# Side-chain changes in a nanobody against ribosomal protein uL18

The target is large ribosomal subunit protein uL18 from Staphylococcus haemolyticus.

Target sequence: MISKIDKNKVRLKRHARVRTKLSGTAEKPRLNVYRSNKHIYAQIIDDVKGETLVQASSKDKDIASDSTSKVDLSTKVGEAIAKKASDKGIKEIVFDRGGYLYHGRVKALAEAARESGLEF

Starting nanobody, numbered sequentially: QLQLVESGGGLVQAGGSLRLSCTASGSISAMGWFRQGPGKEREFVASIRWSTGRTYYADSVKGRFTISRDNAKNTLYLQMNSLKSEDTAVYYCAAYEPISGDKFTRHWGKGTRVTVSS

All structures and shifts in binding described here are predictions, not measurements.

## p.Arg54His

Problem: Binder Arg54 forms a salt bridge with target Glu79. What happens with histidine instead?

Solution: The modelled interaction is essentially unchanged. Histidine only grazes Glu79, suggesting that the bridge contributes little. The starting design remains the reference.

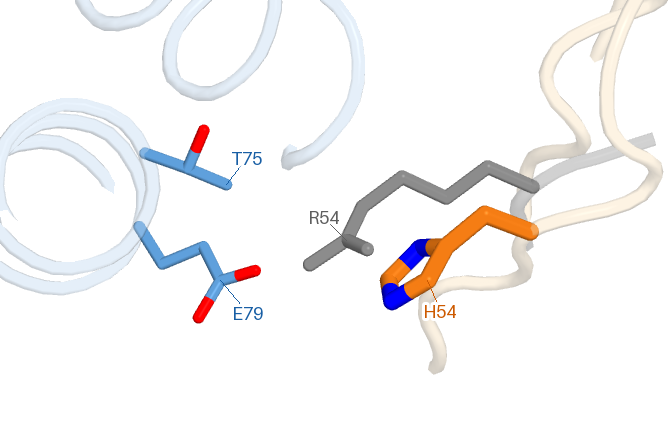
p.Arg54His near target Thr75 and Glu79, with the old side chain gray, the new one orange and target residues blue. Each close-up shows one of several predicted models, with close polar atoms joined by dashes; the description keeps to bonds found in a majority of the models.

## p.Phe104Tyr

Problem: What does adding a hydroxyl to binder Phe104 do?

Solution: It is predicted to stabilize the complex. The ring still rests against target Arg114 and now also meets target Tyr102, while binder Asp102 gains contact with target Phe95. This broader packing may explain the gain. The variant becomes the reference.

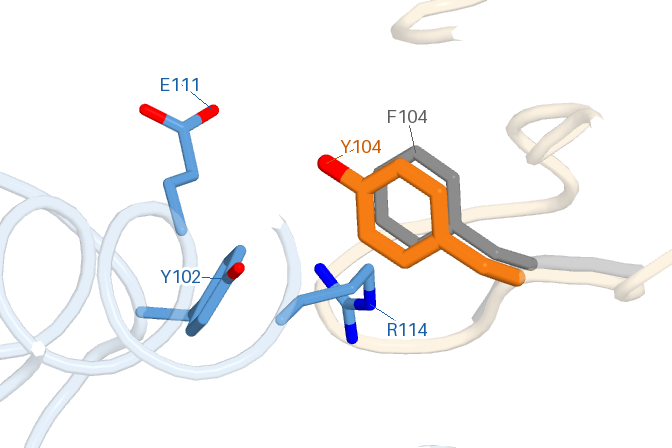
p.Phe104Tyr with target Tyr102, Glu111 and Arg114.

## p.Arg106Tyr

Problem: Binder Arg106 forms salt bridges with target Glu92 and Glu119. How does uncharged tyrosine compare?

Solution: The calculation favors tyrosine. It lies against target Arg114 and Glu119 and hydrogen-bonds to the Leu118 backbone. These contacts apparently outweigh losing its own bridges and that between binder Glu41 and target Lys91. The change is carried forward.

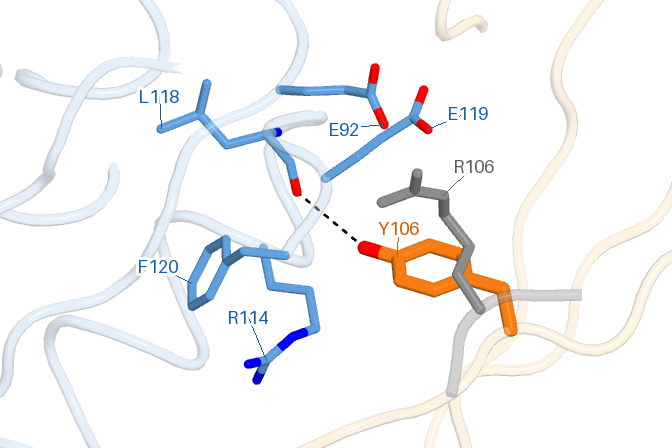
p.Arg106Tyr with target Glu92, Arg114, Leu118 and Glu119.

## p.Pro98Arg

Problem: Binder Pro98 has no consistent target contact. What follows from a long, charged replacement?

Solution: Predicted binding stays about level. Arginine reaches target Tyr102, and binder Tyr104 gains a hydrogen bond to that residue, but repulsion from target Lys107 may cancel the benefit. Proline stays.

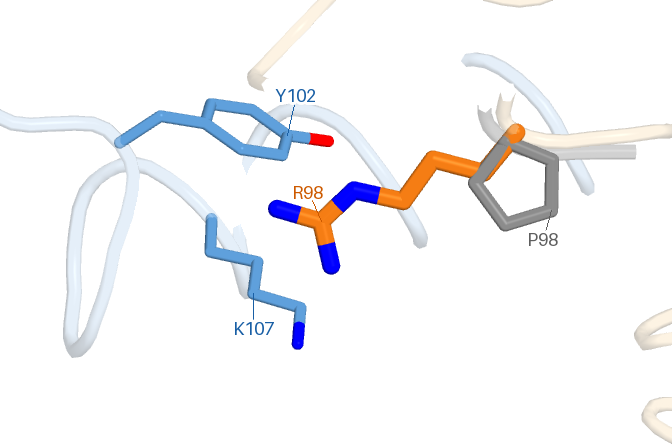
p.Pro98Arg with target Tyr102 and Lys107.

## p.Tyr96Lys

Problem: Binder Tyr96 sits against target Arg114 and Glu115. How does lysine fare there?

Solution: The predicted loss is large. The variant cannot be placed reliably on the target, so its contacts are unknown. Plausibly, a flexible charged chain is a poor substitute for a flat ring.

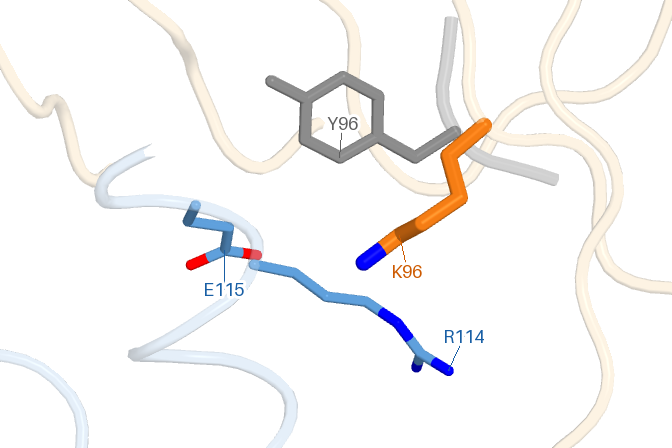
p.Tyr96Lys with target Arg114 and Glu115.

## p.Gly101Ala

Problem: Binder Gly101 just brushes target Tyr102. What does a methyl group do here?

Solution: The modelled interaction gets weaker. Alanine makes fuller contact with that tyrosine, so the contacts do not explain the loss.

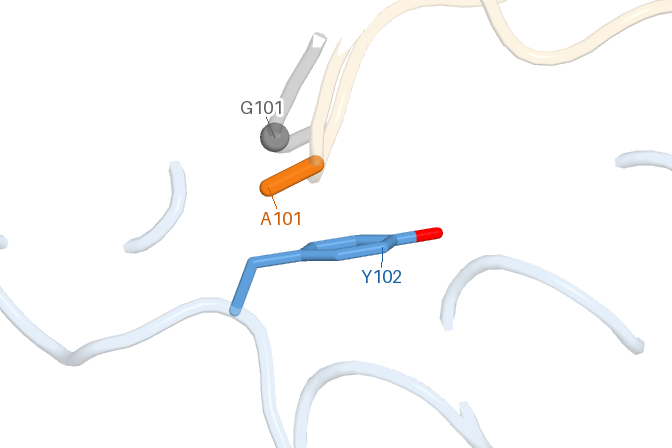
p.Gly101Ala beside target Tyr102.

## p.Gly101Ile

Problem: What about the larger isoleucine at the same binder position?

Solution: It too is disfavored by the calculation. Isoleucine meets target Tyr102 and binder Glu41 regains its bridge to target Lys91, but binder Tyr106 loses contact with target Arg114. The loop may need glycine's backbone freedom, and Gly101 is kept.

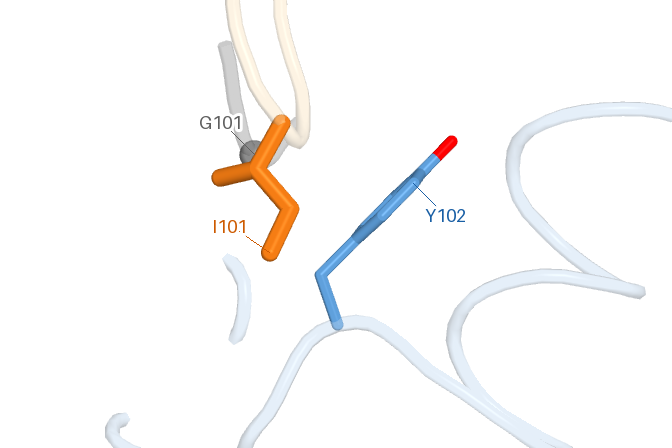
p.Gly101Ile beside target Tyr102.

## p.Ser47Gln/p.Arg49Tyr

Problem: What happens when binder Ser47 becomes glutamine and Arg49 becomes tyrosine?

Solution: The pair is predicted to destabilize the complex greatly, and no dependable binding arrangement emerges. In the reference, Ser47 hydrogen-bonds to the backbone of target Glu115, while Arg49 bridges target Glu111 and Glu115. Disrupting this match to an acidic patch is a likely cause, though neither change can be blamed alone.

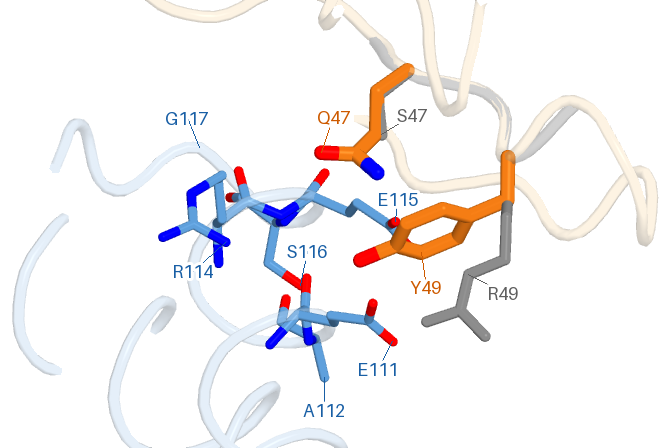
p.Ser47Gln/p.Arg49Tyr laid onto the reference pose, with target Glu111, Arg114, Glu115 and Ser116.

## p.Asp102Leu

Problem: How does hydrophobic leucine compare with binder Asp102?

Solution: The modelled interaction gets much weaker. Leucine keeps the packing against target Phe95 and Tyr102 and adds a backbone hydrogen bond to target Arg114, but the salt bridge to target Arg97 becomes a simple contact. A bulkier, nonpolar group may suit this partly charged site poorly.

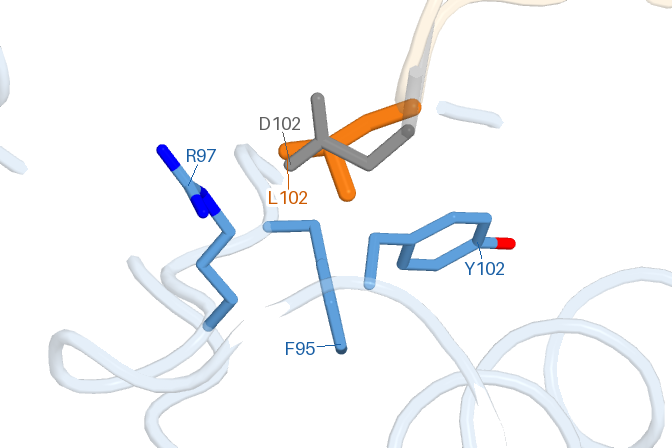
p.Asp102Leu with target Phe95, Arg97 and Tyr102.

## p.Tyr96Arg

Problem: What does arginine do in place of binder Tyr96?

Solution: It gives a predicted loss. Arginine bridges to target Glu111, but binder Arg49 loses its own bridge there, and the new charge lies against positive target Arg114. Binder Ala30 and Tyr106 also lose packing. A neutral ring seems better suited to these mixed charges.

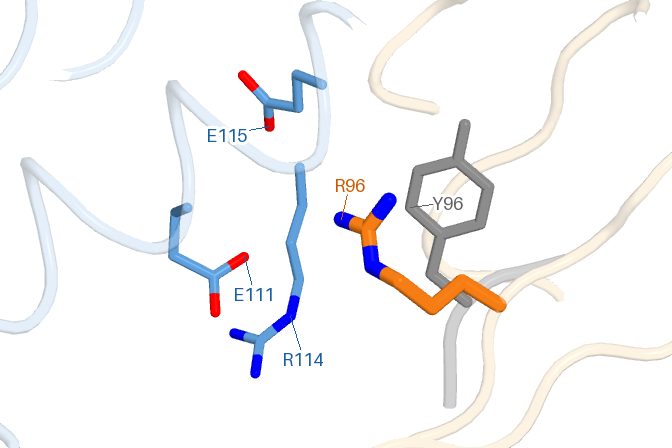
p.Tyr96Arg with target Glu111, Arg114 and Glu115.

## p.Tyr96Asp/p.Tyr104Leu

Problem: Binder Tyr96 and Tyr104 both lean on target Arg114. What if they become aspartate and leucine?

Solution: The calculation strongly disfavors this variant and leaves its placement uncertain. Although aspartate could in principle pair with arginine, Arg114 may prefer aromatic faces. The two changes' effects cannot be separated.

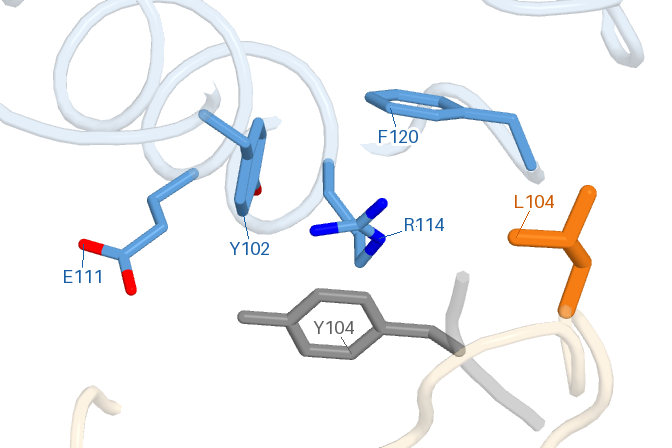
p.Tyr104Leu laid onto the reference pose, with target Tyr102, Glu111, Arg114 and Phe120.

## p.Tyr56Ala

Problem: What comes of trimming binder Tyr56 to alanine?

Solution: Trimming is predicted to destabilize the complex. Tyrosine covers target Glu79, Glu115 and Ser116 and hydrogen-bonds to Glu79, whereas alanine scarcely reaches the latter two. Lost packing is the probable cost, and Tyr56 stays.

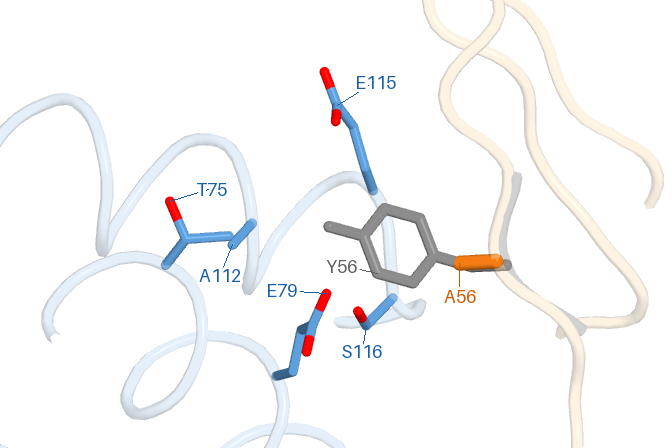
p.Tyr56Ala with target Glu79, Glu115 and Ser116.

## p.Ala30Phe/p.Tyr96Trp

Problem: How does the complex respond to phenylalanine at binder position 30 together with tryptophan at 96?

Solution: There is a large predicted gain, and this variant becomes the reference. Phe30 spans target Glu111 and Glu115, where alanine meets only Glu115. Trp96 stays on target Arg114 but gives up Glu115.

Elsewhere, binder Arg54 bridges to target Glu115, binder Asp102 gains a backbone hydrogen bond to target Arg114, and binder Tyr104 hydrogen-bonds to target Tyr102, although binder Tyr106 leaves Arg114. Larger rings may seat the nanobody better on this helix, but the credit belongs to the pair.

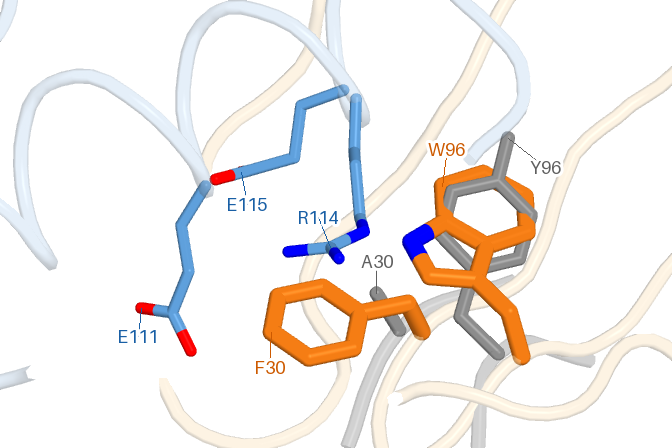
p.Ala30Phe/p.Tyr96Trp with target Glu111, Arg114 and Glu115.

## p.Asp102Thr/p.Tyr104Ser

Problem: What if binder positions 102 and 104 both carry small hydroxyl side chains?

Solution: A large predicted loss follows, and the nanobody sits differently. The original pair engages target Phe95, Arg97, Tyr102, Glu111 and Arg114. Now threonine merely skims target Tyr34, and serine finds no lasting partner.

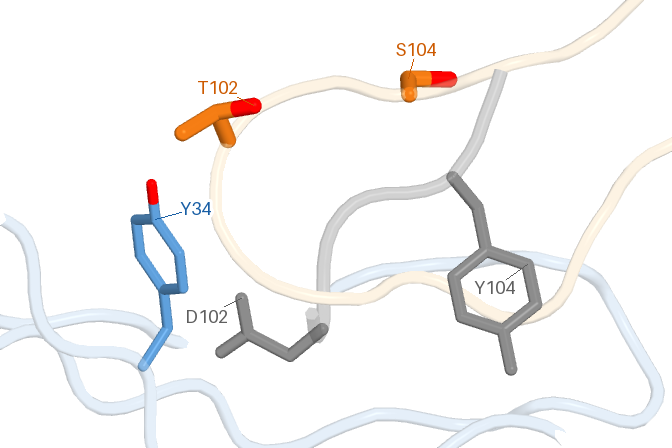
p.Asp102Thr/p.Tyr104Ser near target Tyr34, with the reference binder laid onto the variant's pose.

## p.Tyr104Gln

Problem: How does the design fare when binder Tyr104 alone becomes glutamine?

Solution: The modelled interaction becomes far weaker. Tyrosine's hydrogen bonds to target Tyr102 and Glu111 disappear, as does its packing on target Tyr102 and Arg114. The nanobody shifts, with glutamine bonding to the backbone of target Gly50. Polarity alone apparently cannot replace the ring.

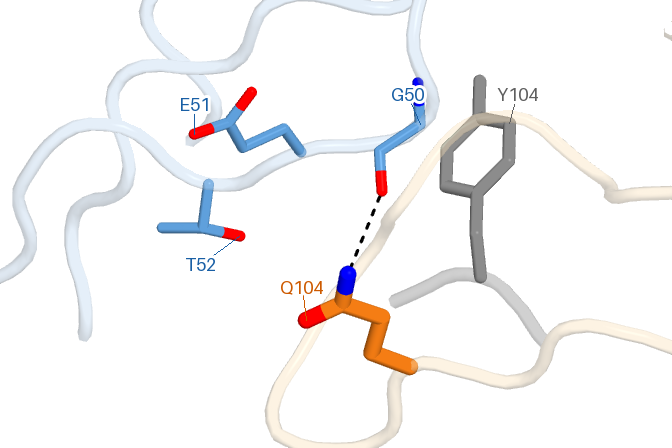
p.Tyr104Gln near target Gly50, Glu51 and Thr52, with the reference binder laid onto the variant's pose.

## p.Tyr56Phe/p.Asp102Ser

Problem: What happens when binder Tyr56 becomes phenylalanine and Asp102 becomes serine?

Solution: The calculation shows no clear preference, so the reference stands. The hydrogen bond to target Glu79 and the bridge to target Arg97 vanish, yet both positions keep their packing. Neither polar contact therefore appears essential, although the changes could offset each other.

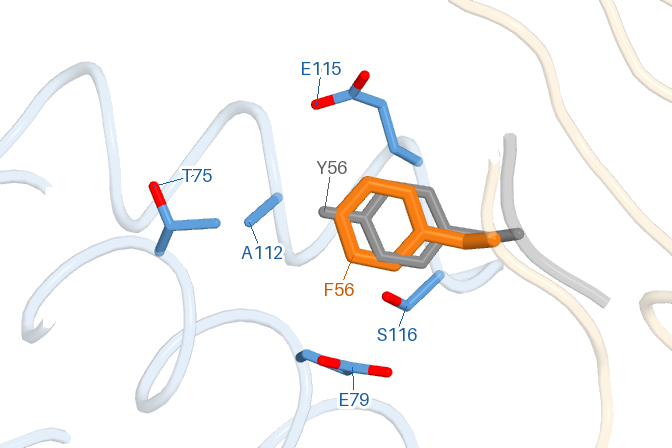
p.Tyr56Phe with target Glu79, Glu115 and Ser116.

## What uL18 wants from a binder

The best design carries p.Ala30Phe/p.Tyr96Trp/p.Phe104Tyr/p.Arg106Tyr. It is predicted to bind far better than the start, with a confidently modelled interface.

Final sequence: QLQLVESGGGLVQAGGSLRLSCTASGSISFMGWFRQGPGKEREFVASIRWSTGRTYYADSVKGRFTISRDNAKNTLYLQMNSLKSEDTAVYYCAAWEPISGDKYTYHWGKGTRVTVSS

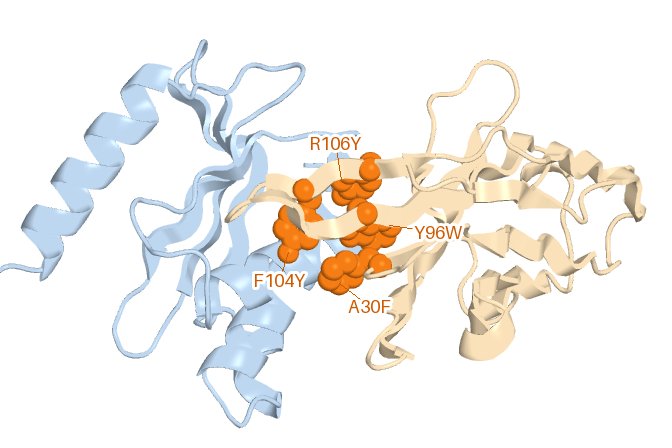
The final complex, with the target pale blue, the binder pale orange and side chains that differ from the start as orange spheres.

The predictions favor aromatic side chains around the target helix bearing Glu111, Arg114 and Glu115. On the binder, that means Phe30 together with Trp96, tyrosine at 104 and a ring at 56, with Tyr106 bonding to the target backbone just beyond the helix. They also favor keeping binder Ser47 and Arg49 as a pair against the acidic patch, glycine at 101, and a small polar residue such as aspartate at 102.

They disfavor charge at binder position 96, leucine at 102, added bulk at 101, and removal of the rings at 56 or 104. A salt bridge gained or lost is, by itself, a poor guide to predicted binding on this surface.